Q: The target is protein TusC from Buchnera aphidicola, with the sequence: MNKIAFVFSHSPHGTSFGREGLDAIFGVSSILKKISLFFIGDGVLQLIKSYRSERILARNYTSAFSILSFYNIKNFYCCKSSLLERGLNFNTNFILNVNVLDSCVLRLKLVSYDAIINF

The starting binder is an antibody Fv: VH: EVQLLESGGGLVQPGGSLRLTCATSGFTDEFDLYSWVRQAPGKGLEWVSSYLEYIRKTYYADSVKGRFTISRDNSKSTLSLHMNSLRAEDSALYFCAKFTLPPSPDGEGLSWGQGTLVTVSS VL: DIQMTQSPSTLSASVGDRVTITCRASQSVSYYLAWYQQKPGKAPKLLIYTADDLGSGVPSRFSGSGSGTEFTLTISSLQPDDFATYYCQHYLQAPLTFGQGTKVEIK

This is the structural model for those sequences.
């Protein structure tokens, strides 16, 4: 197993990506050749900067995404139609440098991975 | 409250060594990023080295790589910078800094120490 | 490496003036940008983090804006205490480079 896709489909409110998600990614990172993060559905909302008060109230761990760049994890993808359905556009500045893909292109990319882990 | 206190600066000859320490009392978080930043007299701020607690990884500016070593001892709440093969261009005021990712529960973003002076001169 | 370029290098202003300092990154740093104030002989003080979040205890006349490659620090009404040197820094990834600084002087 060489390539794992981590798929985030839930909003930052109530998400498990925080400490548990980071621990999962880093727990396997030393044995994998490729790690990629995919944001689909409500998961695209995790890419939007949360303000100080929202982080405290929502127990939102999305600000910890900055750690990924320090460990050289940089393969980030986001579903274009998921953004549009939520009134966002692909010119939105996100907290990660994501590649915005059409759903069909994103689906083809996911097929290339050995495993897919959903959050 | 986070408090940062540097020590270990002084006068040293080129090629010499120094060990800087930074006492990091107060709240700590496993997502802390500890840094050394230096400022030569009359010059701007220059990042030197960082330690990211969560993954226990060290980072160095190209100008110091191979000569400087950053280390963290959580049991003693200290950050250290071991400086070897010192050069005249390493002369600066050295600051210890801490940044928490995400910000700490009390909203503190980044704390700086007062600095410790290193002078490399023959 | 991501290079940070500040402008202007020096700025002369009067008390009450609106002051704007810009910082440009050579490639996107998303929102991971901080602004610092430094007075002679003192440690830097955090003003803004995450591009536009105000640091603890920082007066509301300070504000930050921008994301990606273009960032601004604004002082809405300059006070005597605001004459200092200002630095931007990104913290997206190592190296955590600073801008060269902007000195704000009394006109």
């Amino acid at each position: 197993m060489n390539k794992i896709a981590f798929v985030f489909s839930h909003s930052p409110h109530g998400t498990s990506f925080g400490r548990e998600g980071l621990d999962a990614i880093f727990g396997v990172s030393s044995i994998l050749k490729k790690i990629s993060l995919f944001f689909i559905g409500d998961g695209v909302l995790q890419l939007i900067k949360s303000y100080r008060s929202e982080r405290i109230l929502a127990r939102n761990y999305t600000s910890a995404f900055s750690i990924l760049s320090f460990y050289n994890i940089k393969n980030f993808y986001c579903c274009k139609s998921s953004l549009l359905e939520r009134g966002l556009n692909f010119n939105t500045n996100f907290i990660l440098n994501v590649n915005v893909l059409d759903s069909c292109v994103l689906r083809l990319k996911l097929v290339s991975y050995d495993a897919i882990i959903n959050f | 409250e986070v408090q940062l206190l540097e020590s270990g600066g002084g006068l040293v000859q080129p090629g010499g060594s120094l060990r800087l320490t930074c006492a990091t009392s107060g709240f700590t978080d496993e997502f802390d990023l500890y840094s050394w930043v230096r400022q030569a007299p009359g010059k701007g701020l220059e990042w030197v080295s960082s330690y990211l607690e969560y993954i226990r990884k060290t980072y160095y500016a190209d100008s110091v790589k191979g000569r400087f070593t950053i280390s963290r001892d959580n049991s003693k709440s200290t950050l250290s910078l071991h400086m070897n093969s010192l050069r005249a261009e390493d002369s600066a005021l050295y600051f210890c800094a801490k940044f928490t990712l995400p910000p700490s529960p009390d909203g503190e973003g980044l704390s700086w120490g007062q600095g410790t002076l290193v002078t490399v001169s023959s | 490496d991501i290079q940070m370029t500040q402008s202007p290098s020096t700025l002369s202003a009067s008390v009450g003036d609106r002051v704007t300092i810009t910082c440009r990154a050579s490639q996107s740093v998303s929102y991971y940008l901080a602004w610092y104030q430094q007075k002679p002989g003192k440690a830097p003080k955090l003003l803004i983090y995450t591009a536009d979040d105000l640091g603890s205890g920082v007066p509301s006349r300070f504000s930050g804006s921008g994301s990606g490659t273009e960032f601004t620090l604004t002082i809405s009404s300059l006070q005597p205490d605001d004459f200092a040197t200002y630095y931007c820094q990104h913290y997206l990834q190592a190296p955590l480079t600073f801008g060269q600084g902007t000195k704000v002087e009394i006109k």

How does it sit on the target?

A: All the structures and binding effects here are computed, and none is measured. Numbering is sequential along each chain; H: and L: mark the antibody's heavy and light chains, and target residues have no prefix.

The heavy chain covers a mostly hydrophobic helical surface. H:Phe31, H:Tyr54 and H:Ile55 between them contact Leu22, Phe26, Ile67 and Tyr71, while H:Leu33, H:Leu52 and H:Tyr59 gather around Phe70, joined by L:Leu96. H:Glu30 forms a salt bridge with Arg19. The light chain's CDR-L1 lies along the loop from Asn93 to Asn97, and L:Asp52 and L:Asp53 pair with Lys49.

Q: Does H:Ile55→Asn + H:Tyr59→Arg make this a weaker binder?

A: Yes, it is predicted to be weaker, so the starting design remains the incumbent, the best so far. In CDR-H2, H:Ile55 rests against Phe26 and Tyr71, and H:Tyr59 lies on Phe70 and hydrogen-bonds to its backbone. The variant has no reliable pose. Polar side chains may suit this aromatic patch poorly, but the two effects cannot be separated.

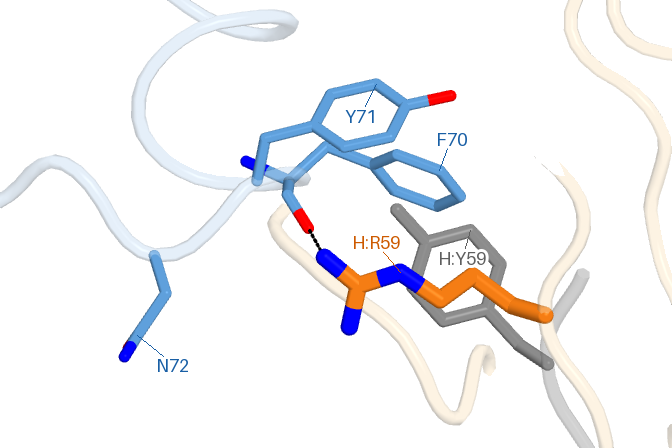
H:Tyr59→Arg near Phe70, Tyr71 and Asn72, with the old side chain gray, the new one orange and target residues blue. Only one of the repeated predictions is pictured each time, with dashes for its possible hydrogen bonds; only those that persist from model to model count as bonds in the text.

Q: Is H:Asp106→Asn + L:Gln93→Asp a gain or a loss for binding?

A: A predicted gain, and it becomes the incumbent. In CDR-L3, the hydrogen bond from L:Gln93 to Lys74 gives way to a salt bridge, and the new aspartate also contacts Ser69. L:Ser28 adds a backbone hydrogen bond to Asn97. Charge pairing may help, though the CDR-H3 replacement could contribute even without a lasting target contact.

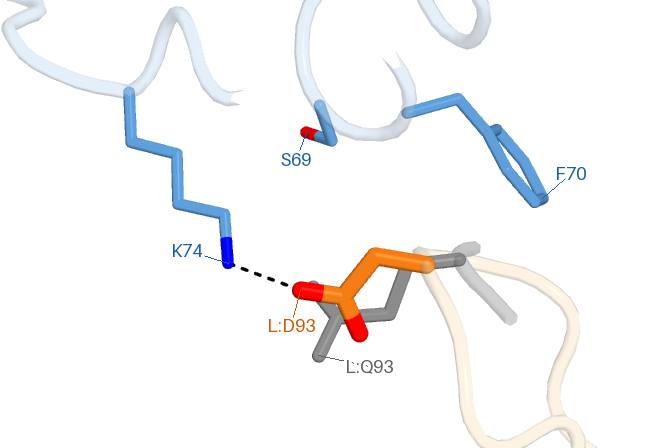
L:Gln93→Asp with Ser69, Phe70 and Lys74.

Q: What's the verdict on H:Tyr54→Ile + L:Ser28→Leu?

A: Unfavourable, with weaker predicted binding; the incumbent stays. Isoleucine still meets Phe26, as the tyrosine does, but leucine only grazes Asn97, losing both hydrogen bonds that L:Ser28 makes there. L:Tyr31 also slips off Phe94 and Ile95. The cost could come from the looser CDR-L1, the missing tyrosine or both.

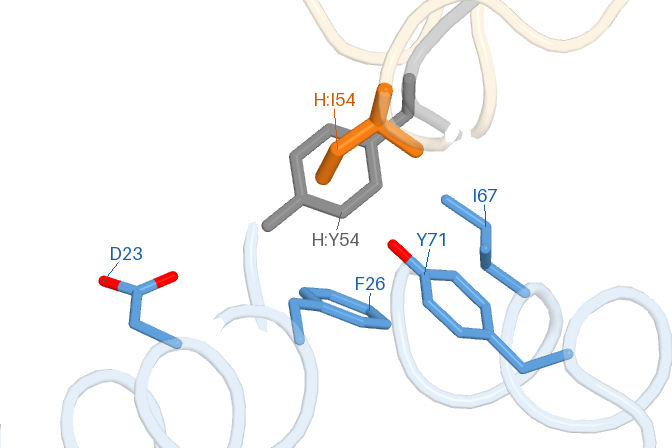
H:Tyr54→Ile with Asp23, Phe26, Ile67 and Tyr71.

Q: Does L:Tyr31→Glu + L:Tyr32→Trp weaken binding?

A: Yes, greatly, in the prediction, and the pair is dropped. L:Tyr31 lies against Lys49 and Asn93 through Ile95, and L:Tyr32 against Ser66 and Ile95; each also hydrogen-bonds to the loop's backbone. No trustworthy pose emerges for the variant. A carboxylate beside the hydrophobic Ile95 is a plausible problem, though the tryptophan arrives with it.

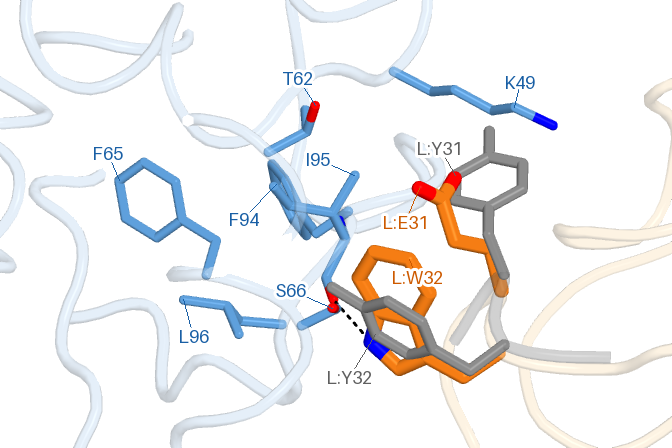
L:Tyr31→Glu + L:Tyr32→Trp with Lys49, Ser66, Phe94 and Ile95.

Q: Gain or loss for H:Pro103→Val + L:Ser28→Gly?

A: Seemingly neither: predicted binding is about level, so the incumbent holds. H:Pro103 only brushes Ser63, and valine finds no regular partner. Glycine gives up the serine's side-chain hydrogen bond to Asn97 but keeps the backbone one, which suggests that the hydroxyl is dispensable.

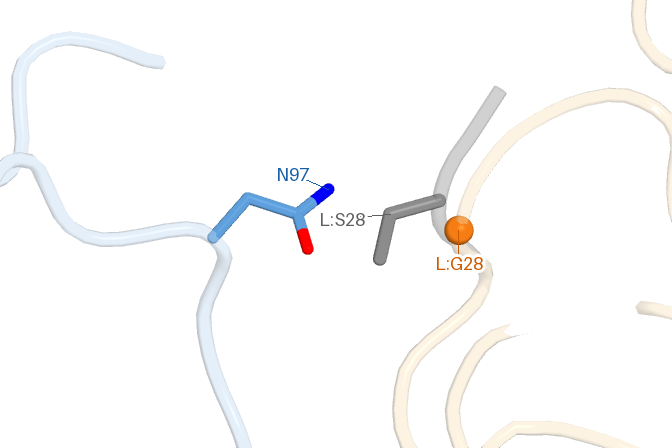
L:Ser28→Gly beside Asn97.

Q: And the verdict on H:Glu30→Asp + L:Ser30→Tyr?

A: Neutral. Computed binding hardly moves, and neither replacement is kept. The shorter acid still reaches Arg19. Tyrosine trades the serine's hydrogen bonds with the backbone of Phe94 and Ile95 for packing against Leu96 and Asn97. L:Ser28 loses its bonds to Asn97, while new ones form from the backbones of H:Pro102 and L:Leu92 to Arg59 and Ser69. These changes may roughly cancel.

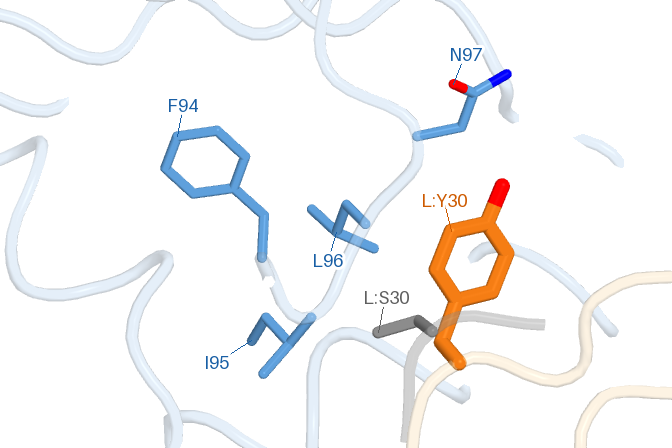
L:Ser30→Tyr with Phe94, Ile95, Leu96 and Asn97.

Q: Is binding weaker with H:Tyr59→Leu + L:Asp53→Asn?

A: Yes, it is predicted to be far weaker, and the incumbent stands. The variant cannot be placed with confidence, so the explanation rests on chemistry. Leucine has no side-chain donor for the hydrogen bond to Phe70's backbone, and asparagine lacks the charge for the CDR-L2 salt bridge to Lys49. Either loss could matter.

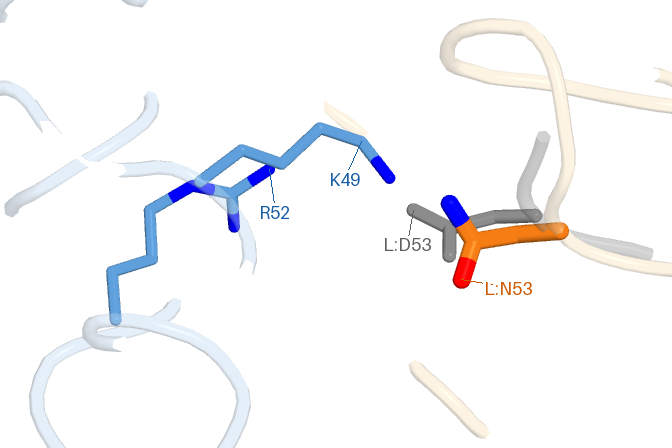
L:Asp53→Asn with Lys49 and Arg52.

Q: Does L:Tyr31→Leu + L:Leu96→Tyr count as a gain or a loss?

A: A large predicted loss, so it is set aside. Again the pose is uncertain. Leucine cannot make L:Tyr31's side-chain hydrogen bond to the Asn93 backbone, and a bulky tyrosine replacing L:Leu96 may crowd Phe70, which is already well surrounded. This step cannot say which matters, or whether both do.

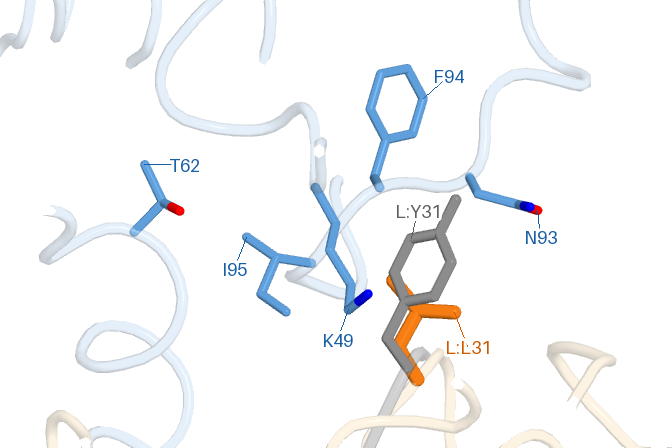
L:Tyr31→Leu with Lys49, Asn93, Phe94 and Ile95.

Q: What's the verdict on H:Asp29→Val + L:Asp52→Gly?

A: Strongly unfavourable for predicted binding, with no change of incumbent. H:Asp29 makes only glancing contact with Arg59, whereas L:Asp52 forms a salt bridge with Lys49. The variant has no dependable pose. Both large losses that remove an acid from Lys49 point to that pairing as important, although each includes another replacement.

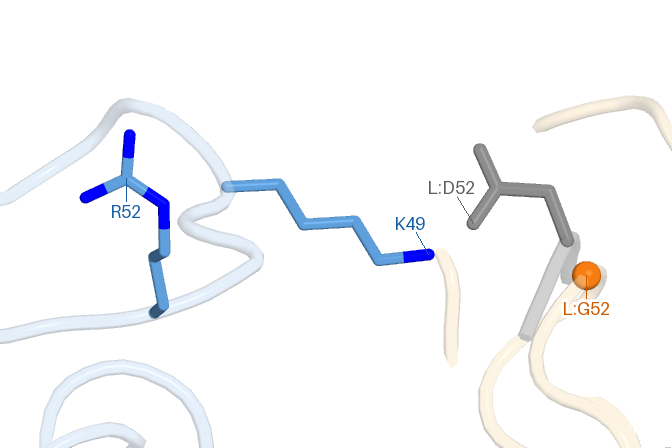
L:Asp52→Gly with Lys49 and Arg52.

Q: Does H:Tyr59→Arg + H:Ser104→Asp make it a weaker binder?

A: Yes, weaker as modelled, and it is not kept. Arginine preserves both the packing on Phe70 and the hydrogen bond to its backbone, but H:Leu52 and H:Leu101 lose touch with that residue. Position H:104 has no consistent contact before or after. The tyrosine may help organize the cluster around Phe70. Since arginine allows a pose here, H:Ile55→Asn may have contributed to the uncertain pose in the opening step.

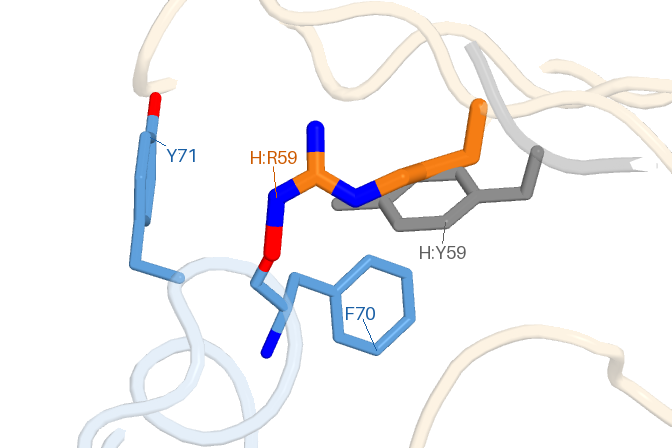
H:Tyr59→Arg with Phe70 and Tyr71.

Q: Is L:Ser30→Val + L:Asp93→Asn a gain or a loss?

A: A wash in the prediction, leaving the incumbent in place. Valine exchanges the serine's hydrogen bonds for contact with Ile95 and Leu96. Asparagine stays against Ser69 but loses the salt bridge to Lys74. Either the new packing compensates, or that bridge is worth little.

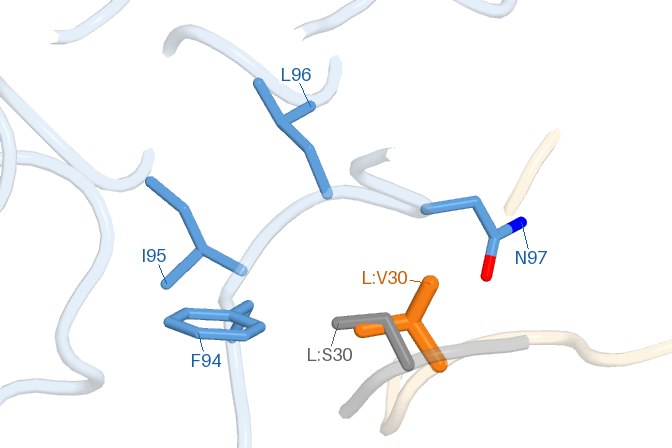
L:Ser30→Val with Phe94, Ile95, Leu96 and Asn97.

Q: What's the verdict on H:Glu30→Asp + L:Tyr31→Ile?

A: Favourable: predicted binding improves, and this is the new incumbent. Aspartate keeps the salt bridge to Arg19 and now packs against it too. Isoleucine retains Lys49 and Ile95 while giving up Asn93 and Phe94, so neither the ring nor its hydrogen bond is required. The earlier neutral pair containing H:Glu30→Asp hints that isoleucine helps, without isolating it. The contrast with leucine at L:31 could reflect side-chain shape or the accompanying L:Leu96→Tyr.

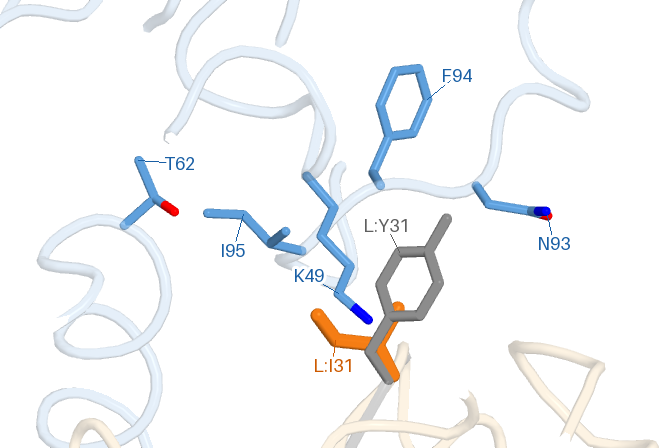
L:Tyr31→Ile with Lys49, Asn93, Phe94 and Ile95.

Q: Does H:Tyr54→Phe + L:Tyr32→Trp weaken binding?

A: Yes, the prediction is weaker, so both tyrosines stay. Phenylalanine keeps Phe26 and Ile67 but loses the hydrogen bonds to Asp23 and the contacts with Arg19 and Leu22. Tryptophan reproduces the contacts of L:Tyr32, including the bond to Ile95's backbone. That makes the missing H:Tyr54 hydroxyl the likelier cause, consistent with the earlier isoleucine variant, though both tryptophan variants also fare worse.

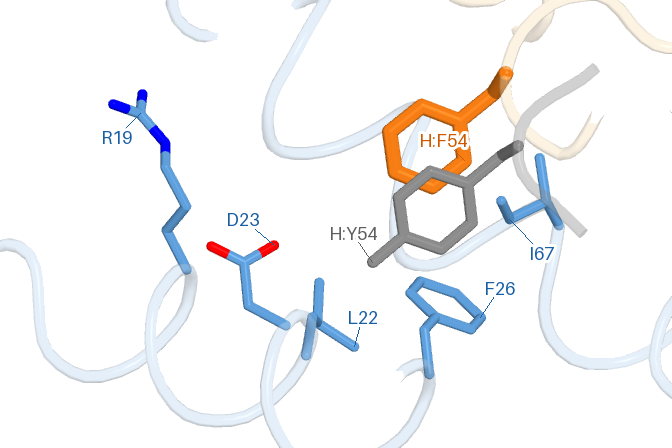
H:Tyr54→Phe with Arg19, Leu22, Asp23, Phe26 and Ile67.

Q: Gain or loss for H:Thr100→Asp + L:Ser30→Ala?

A: A predicted gain, and it takes over as the incumbent. Position H:100 in CDR-H3 makes no sustained target contact with either side chain. Alanine gives up the serine's hydrogen bonds and only skims Phe94 through Asn97, while H:Pro102 leaves Ser63. The contacts do not explain the improvement.

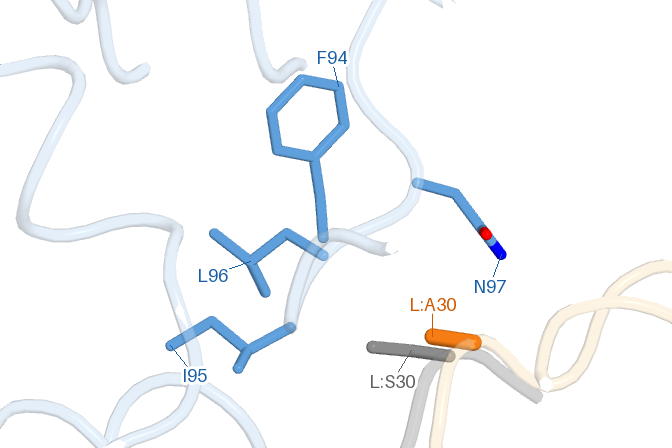
L:Ser30→Ala with Phe94, Ile95, Leu96 and Asn97.

Q: Which design is best overall?

A: The current incumbent, which carries H:Glu30→Asp + H:Thr100→Asp + H:Asp106→Asn + L:Ser30→Ala + L:Tyr31→Ile + L:Gln93→Asp. It is predicted to bind far better than the start, with a confidently modelled interface. Its sequence is: VH: EVQLLESGGGLVQPGGSLRLTCATSGFTDDFDLYSWVRQAPGKGLEWVSSYLEYIRKTYYADSVKGRFTISRDNSKSTLSLHMNSLRAEDSALYFCAKFDLPPSPNGEGLSWGQGTLVTVSS VL: DIQMTQSPSTLSASVGDRVTITCRASQSVAIYLAWYQQKPGKAPKLLIYTADDLGSGVPSRFSGSGSGTEFTLTISSLQPDDFATYYCQHYLDAPLTFGQGTKVEIK

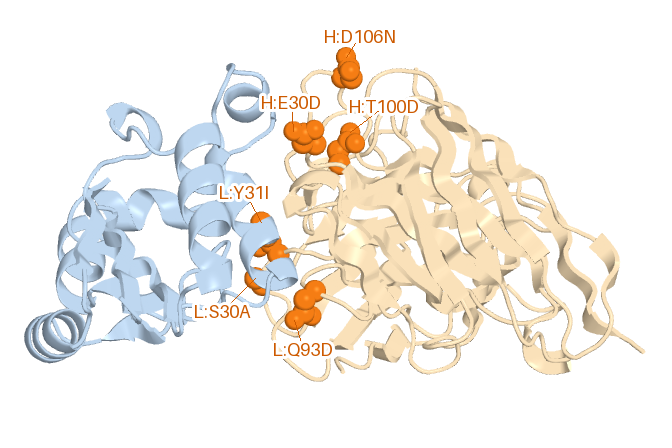
The whole final complex, with the target pale blue, the binder pale orange and side chains that differ from the start as orange spheres.

Q: What does this target want from a binder?

A: The predictions favor hydrophobic cover on the helices. H:Leu33, H:Leu52, H:Ile55, H:Tyr59, H:Leu101 and L:Leu96 enclose Phe70, while H:Phe31 lies on Tyr61, Ala64 and Ile67. Tyrosines suit the places where packing and a hydrogen bond are both available: H:54 at Phe26 and Asp23, H:59 at Phe70, and L:32 at Ile95.

They also favor acids facing the target's basic residues, especially L:Asp52 and L:Asp53 at Lys49, along with H:Asp30 at Arg19 and, less certainly, L:Asp93 at Lys74. Along the target's loop, isoleucine fits at L:31, and L:30 tolerates varied side chains, with alanine in the best design.

Because every replacement comes in a pair, the cautions are inferences. The predictions argue against removing either acid from Lys49, replacing H:Tyr54 or H:Tyr59, putting a polar residue at H:55 or an acid at L:31, and enlarging L:Leu96.